User: The target is a fimbrial protein from Salmonella enterica: MKKLIIAAGIAAAVASFGASAKVYTSYASVNTTVTGDSGFQINATNGKDVDVNGFKASGADLGTFVVKAPVSATAFSLSDIHAHGYPQNYVVKIAATGATGTCVATVDATGLAVLEGEEVTNCPITAFTSDSVTLKATNNALFENDVTPGTKTLTVKFTSEVN

The starting design is a 79-residue minibinder: SYYYDEEELRRHIRRLYGDPDEFARRYRREVRERVRNAGPNKVVNFAIGIPAGYDDVAEYMIDIINEVQDEVDAERAQQ

In silico complex, binder last:
């Protein structure tokens, strides 16, 4: 049995959210051997600076993802949502503009944001009305417990669906 | 959790991003710079757009993001 080696670091264009679409484009261009139509172009804006009370408030701004799905895709989905540094039981809502879809996930003890619903593992975004879909992440409910200082990271896996 | 074959992961990284060791070094550096530049107590967003069948690469990248975040936060706590 072989486990993932954690010690290796990776540099990628996708990690440079909010800085430049150029960074993401450079990352995609090094994928010269990819055979699928899975080329996303995603730009993210970090959440606004808030104090602890602002972060705890319902509707707190956790940032946005502006997603251009691969050319042939009619849908995409969000999964493997990690809210590292978030307190347990914090509830994240991700809602689409330019498409249909709303994802609600509750942060567990390990920092995984678990999607609402029995055995739900992905959240579909469908019915595009725009070339780019804006996903807004917000705090879905007043959080009444203490928040540990530190960086709060929201990381989302996007997978294309072709219909 | 998933079982990852290290050799298969490296092959997948090579297919998507080129040399796995160079990819690893650059991604860690870029994540570190993003977390540091955001400052303490900030919300920092990452997205991983990945083709179907490459979930092992996405999980690897998430692990790096979380590790680097913890490293930067620990450095700040020492200041």
């Amino acid at each position: 049995m072989k486990k993932l080696i954690i010690a290796a670091g990776i540099a990628a264009a996708v990690a440079s959210f909010g800085a430049s679409a150029k960074v993401y484009t450079s990352y995609a261009s090094v994928n010269t051997t990819v055979t699928g139509d899975s080329g996303f172009q995603i730009n993210a804006t970090n959440g606004k600076d808030v104090d602890v009370n602002g972060f705890k408030a319902s509707g707190a701004d956790l940032g946005t993802f502006v997603v251009k799905a691969p050319v042939s895709a009619t849908a995409f989905s969000l999964s493997d949502i990690h809210a590292h540094g978030y307190p347990q039981n914090y509830v994240v809502k991700i809602a689409a503009t330019g498409a249909t879809g709303t994802c609600v996930a509750t942060v567990d003890a390990t920092g995984l944001a678990v999607l609402e619903g029995e055995e739900v593992t992905n959240c579909p975004i469908t019915a595009f009305t725009s070339d780019s879909v804006t996903l807004k992440a917000t705090n879905n409910a007043l959080f009444e417990n203490d928040v540990t200082p530190g960086t709060k990271t929201l990381t989302v896996k996007f997978t294309s669906e072709v219909n | 959790s998933y079982y990852y074959d290290e050799e298969e992961l490296r092959r997948h990284i090579r297919r998507l991003y080129g040399d796995p060791d160079e990819f690893a070094r650059r991604y860690r550096r870029e994540v570190r710079e993003r977390v540091r530049n955001a400052g303490p107590n900030k919300v920092v967003n990452f997205a991983i757009g990945i083709p179907a069948g490459y979930d092992d690469v996405a999980e690897y990248m998430i692990d790096i993001i979380n590790e680097v975040q913890d490293e930067v936060d620990a450095e700040r706590a020492q200041q």

Where does it sit?

Advisor: Binder strand 1 pairs with the target backbone from K152 to F158. Its V43 meets target F55 and L62, and its A47 meets target I42, F65 and F158. Binder helix 3 lies across target H82, H84 and T151. All structures and binding effects here are predictions, not measurements, and may be mistaken.

User: With that as the template, what do R25H, I50L and Q69K do?

Advisor: R25 in helix 2 has no steady contact, loop residue I50 touches target K157, and Q69 in helix 3 hydrogen-bonds to target H84, T151 and T153. The round is predicted to be harmless, and the template stays. K69 still touches all three but bonds only to T151, so the other bonds may be dispensable.

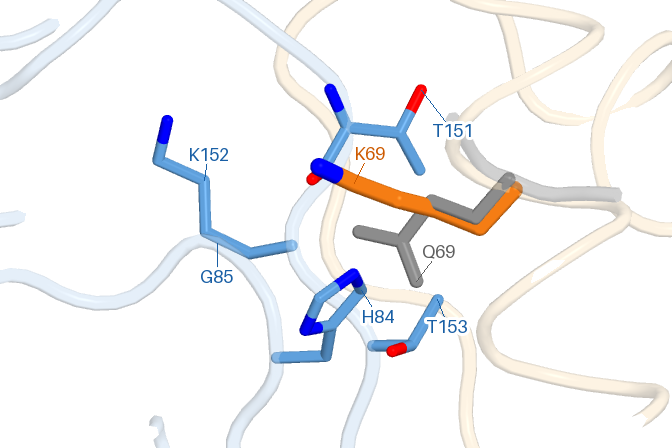
Q69K near target H84, T151 and T153, with the old side chain gray, the new orange and target residues blue. The close-ups each come from a single predicted structure, whose polar contacts are dashed; the text goes by what most predictions agree on, which may be fewer bonds.

User: How about R34L and Y60F?

Advisor: R34 in helix 2 grazes target A15 and N46, while Y60 in helix 3 is off the interface. The rank is about the same, and neither is kept. Neither new residue engages the target, which probably explains why.

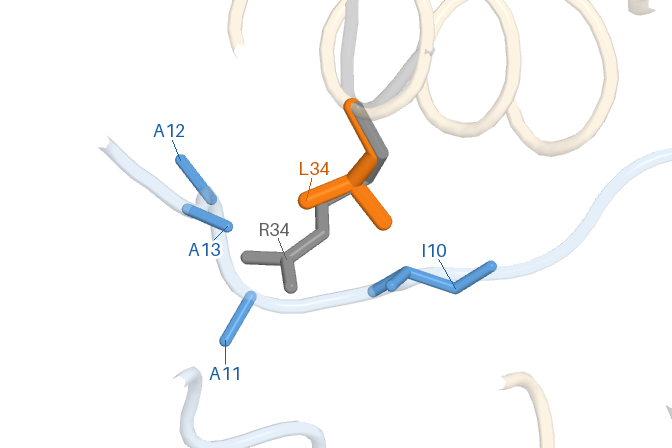
R34L, with target I10 to A13.

User: And E30I, R34H and V44H?

Advisor: E30 in helix 2 has no lasting contact and R34 only faint ones. V44 touches target N46 and pairs with its K152 and L154 backbone. The result is a large predicted loss. H44 keeps the pairing and adds target T151 and T153, while binder D73 stops resting against T151. Histidine may crowd that spot, though no mutation is isolated.

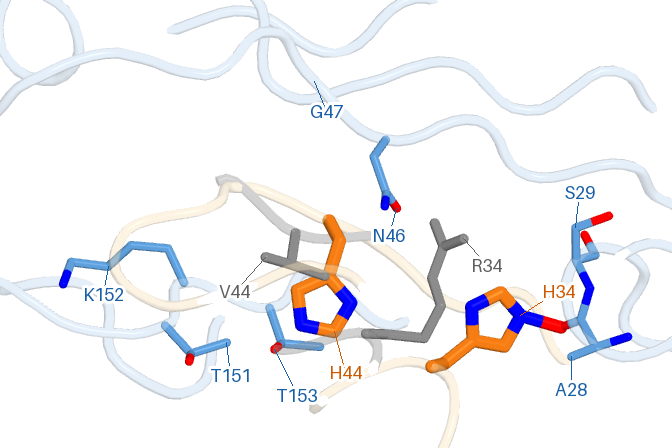
V44H and R34H, with target N46, T151 and T153.

User: What if E30I comes with D70K?

Advisor: E30 is free of the target, and D70 in helix 3 hydrogen-bonds to target H84. The pair is predicted to weaken binding greatly. I30 reaches target I6, K70 loses the H84 bond, and binder D73 loses its bonds to target T151. A loosened helix 3 is plausible, but E30I appears in both losing rounds.

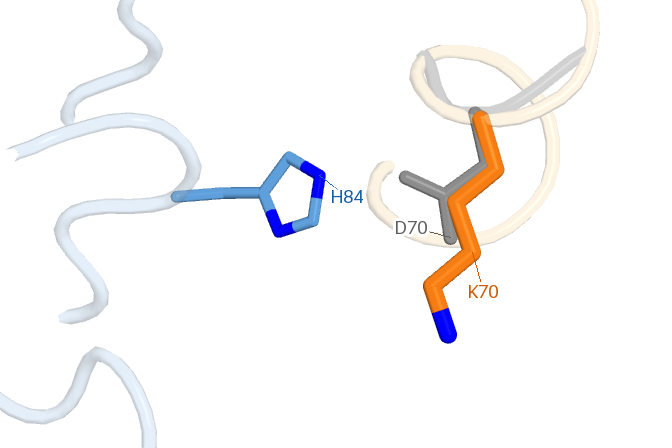
D70K beside target H84.

User: What about E30F with I50L?

Advisor: E30 again has no partner, and I50 leans on target K157. This ranks better and becomes the template. F30 lies against target Y27 and A28, with a backbone bond to that tyrosine, and L50 pairs with the target F158 backbone. Either aromatic packing or longer strand pairing could help, although I50L brought no gain in its earlier combination.

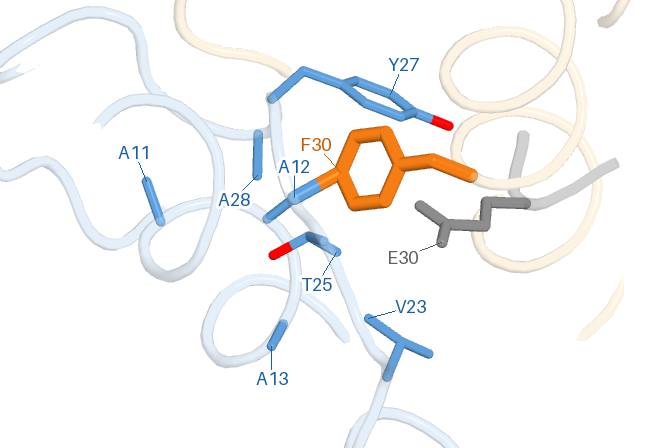
E30F near target Y27 and A28.

User: What does V43I do alone?

Advisor: V43 sits against target F55 and L62. The mutation is predicted to stabilize the complex and joins the template. I43 keeps both partners, and binder N45 gains a bond to the target L154 backbone. The extra carbon probably fills this hydrophobic patch better.

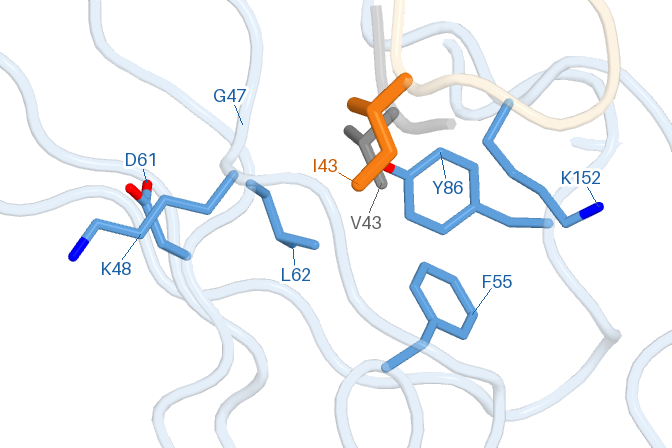
V43I beside target F55 and L62.

User: And A58P with M61S?

Advisor: Both are in helix 3, where A58 touches target K157 and M61 has no target partner. The design ranks far worse. P58 still meets K157, so the contacts don't explain it. Proline may distort the helix, or serine may remove internal packing.

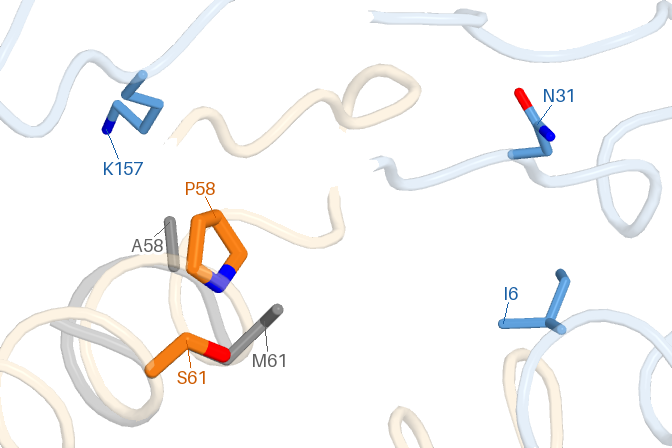
M61S and A58P, with target I6, N31 and K157.

User: How do L16I, L50I and N66W fare?

Advisor: L16 in helix 1 now lacks a steady contact, L50 pairs with target F158, and N66 in helix 3 touches target H84. Together they are predicted to be harmful. I16 gains target G36 and D37, I50 gains target K157, and W66 adds target H82 and G111. However, binder N45 loses its bond to target L154, so the additions may unsettle the strand.

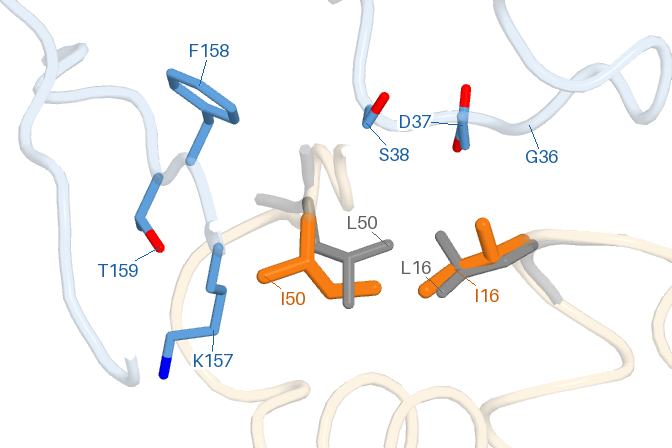
L50I and L16I, with target G36, D37, K157 and F158.

User: What about Y27L, G49A and D73E?

Advisor: Binder Y27 in helix 2 is now off the interface. G49, ending the strand, brushes target F40, I42 and F158, and D73 in helix 3 hydrogen-bonds to target T151. This is a predicted gain, and all three enter the template. A49 settles against target F40, E73 keeps the T151 bonds, and binder R76 adds one, though L50 loses its backbone pairing. A methyl group suits an aromatic neighbor, but the credit may be shared.

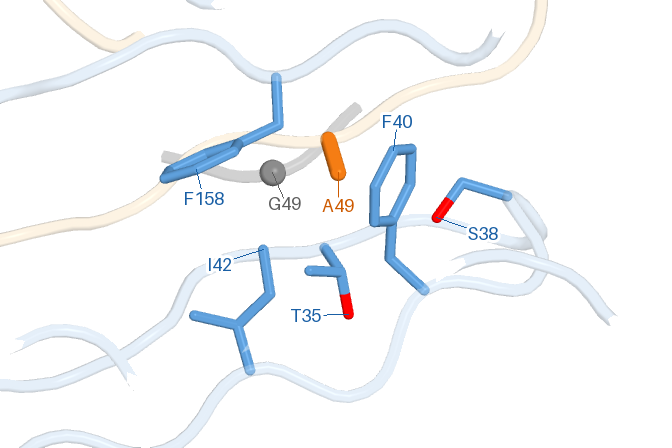
G49A near target F40, I42 and F158.

User: And F46Y, A47R and D70G?

Advisor: Strand residue F46 pairs with target L154 and V156, A47 faces target I42, F65 and F158, and D70 bonds to target H84. The round is predicted to destabilize the complex severely. The binder sits differently: Y46 pairs with target K152 and L154, R47 bonds to target T45, N46 and L62, and G70 loses contact. Arginine probably cannot fit alanine's hydrophobic pocket, encouraging this two-residue slip.

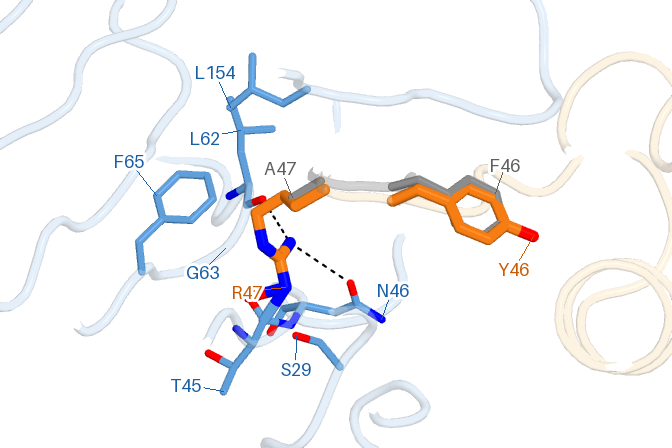
A47R and F46Y, with target T45, N46, F65 and L154.

User: What do I48F and A49P do?

Advisor: I48 touches target T155 and pairs with its V156 and F158, while A49 meets target F40. The predicted loss is large. Those contacts survive, with F48 adding target K157 and P49 adding target T32 and I42, so the cause is unclear. Proline may strain the strand's end.

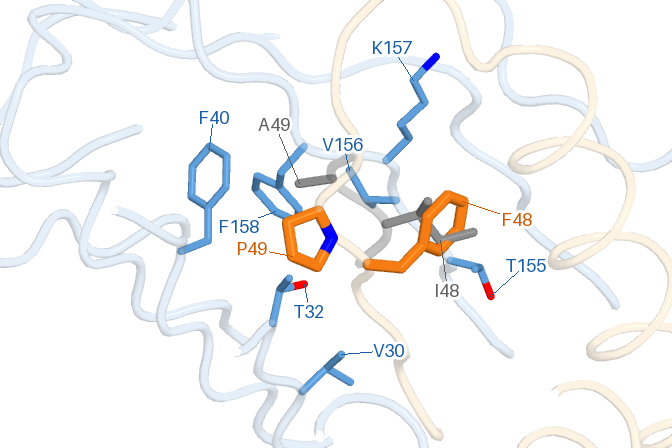
A49P and I48F, with target T32, F40, T155 and K157.

User: How about V44I, I48V and N66E?

Advisor: V44 pairs with target K152, I48 rests on target T155, and N66 on target H84. This ranks worse. I44 adds target N46, T151 and L154, and E66 bonds to target H82, but V48 leaves T155 and binder N45 leaves L154. Those strand losses may outweigh the additions.

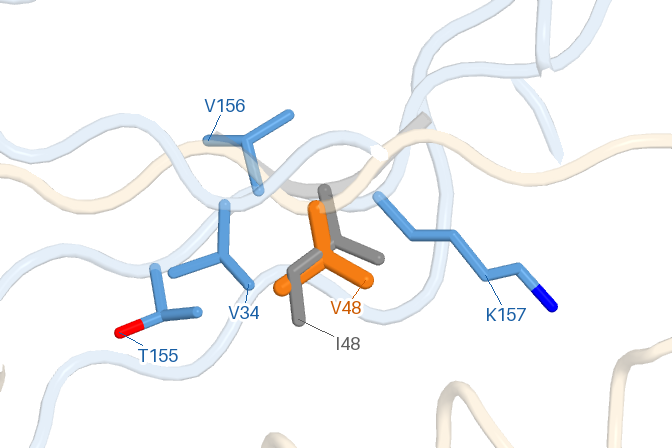
I48V near target T155, V156 and K157.

User: And R34K, A58G and D63S?

Advisor: Of these helix residues, only A58 reaches the target, skimming its K157. Predicted binding is essentially unchanged, so the template stays. None of the replacements holds a contact, suggesting these side chains matter little to the interface.

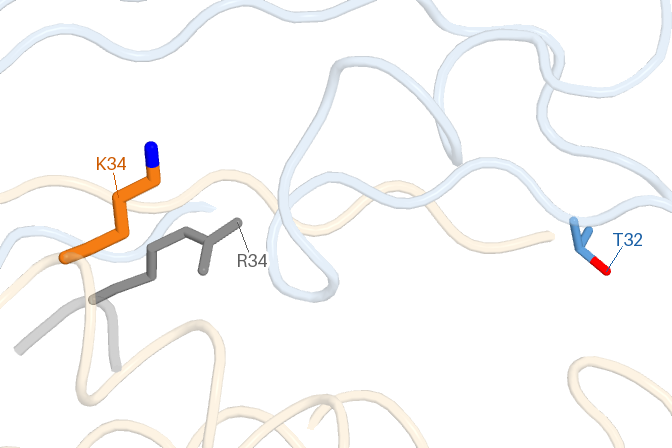
R34K, with target T32.

User: What about S1N with N45H?

Advisor: Terminal S1 has no target partner. N45 bonds to the backbone of target L62 and L154 and touches its F65. The pair is predicted to weaken binding. N1 remains free, while H45 only grazes target N46, G47 and L62. Losing asparagine's bridge between two target segments is the likely cause.

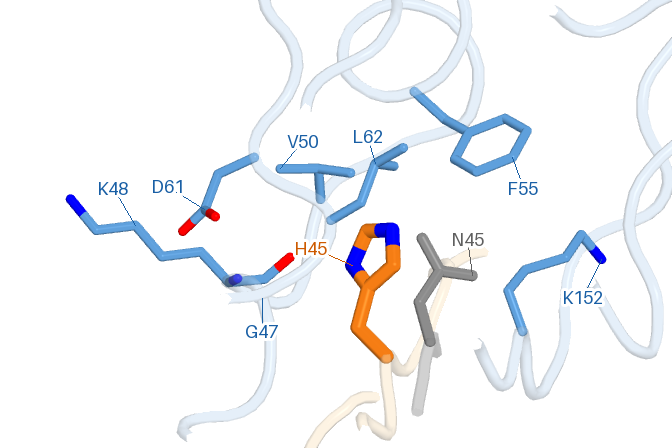
N45H near target G47 and L62.

User: How do Y17F, L50K and E73D fare?

Advisor: Y17 in helix 1 brushes target T35, L50 skims target S38 and F158, and E73 bonds to target T151. They rank far worse. Binder F17 grazes target T33 and D73 preserves the T151 bonds, but K50 lands near target K157. Repulsion between the lysines is the leading suspect.

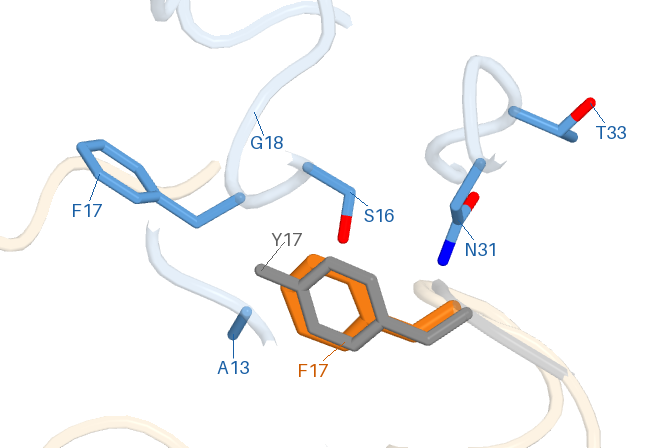
Y17F, with target N31 and T33.

User: What does F46R do alone?

Advisor: F46 lies on target T155 and pairs with its L154 and V156. The mutation is predicted to be very harmful. R46 pairs with target K152 and L154 instead, and binder N45 loses its hold on L154. Y46 showed the same slip, so phenylalanine may help keep the strand aligned.

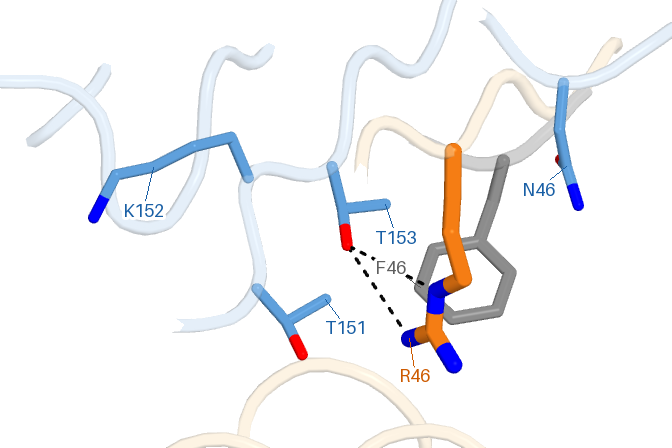
F46R near target N46, K152 and T153.

User: And I43R with V44Y?

Advisor: I43 contacts target F55 and L62, and V44 pairs with target K152. Binding is predicted to weaken sharply. R43 adds bonds to the target K48 and D61 backbone and Y44 meets target N46 and T151, but binder N45 again leaves target L154. Charge on a hydrophobic patch, or bulk at 44, may displace the strand.

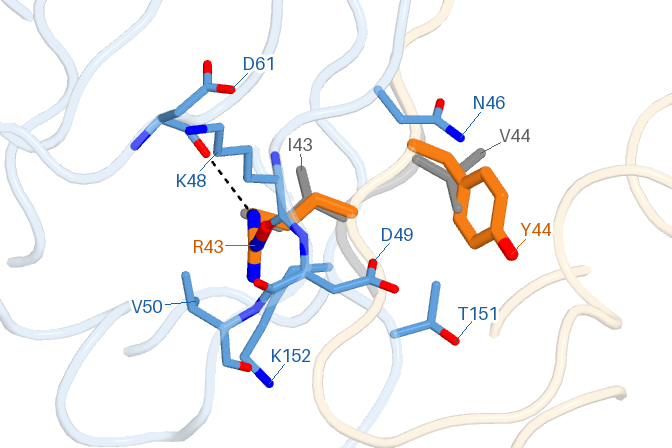
I43R and V44Y, with target N46, K48, D61 and T151.

User: Which design ranks best overall?

Advisor: The template carrying Y27L, E30F, V43I, G49A, I50L and D73E ranks far better than the start, with a confidently predicted interface. Its sequence is: SYYYDEEELRRHIRRLYGDPDEFARRLRRFVRERVRNAGPNKIVNFAIALPAGYDDVAEYMIDIINEVQDEVEAERAQQ

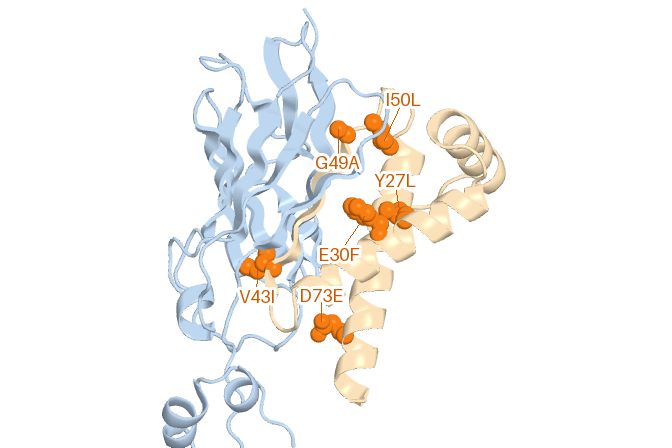
The final complex, with the target pale blue, the binder pale orange and mutated side chains as orange spheres.

User: What does this target want from a binder?

Advisor: The predictions favor a strand aligned along target K152 to F158. On the binder, that means isoleucine at 43 for target F55 and L62, asparagine at 45 to bridge backbones, F46 and I48 over target T155, and alanines at 47 and 49 against the target's aromatic residues. Only 43 and 46 were tested alone. In helix 3, the favored design keeps polar Q69, D70, E73 and R76 for hydrogen bonds around target H84 and T151.

They disfavor arginine at binder 46 and, on evidence from combined mutations, arginine at 43 or 47, rings at 44 or 45, proline at 49 or 58, and lysine at 50 or 70. Extra contacts bring no predicted gain in rounds where binder N45 loses its bond to target L154.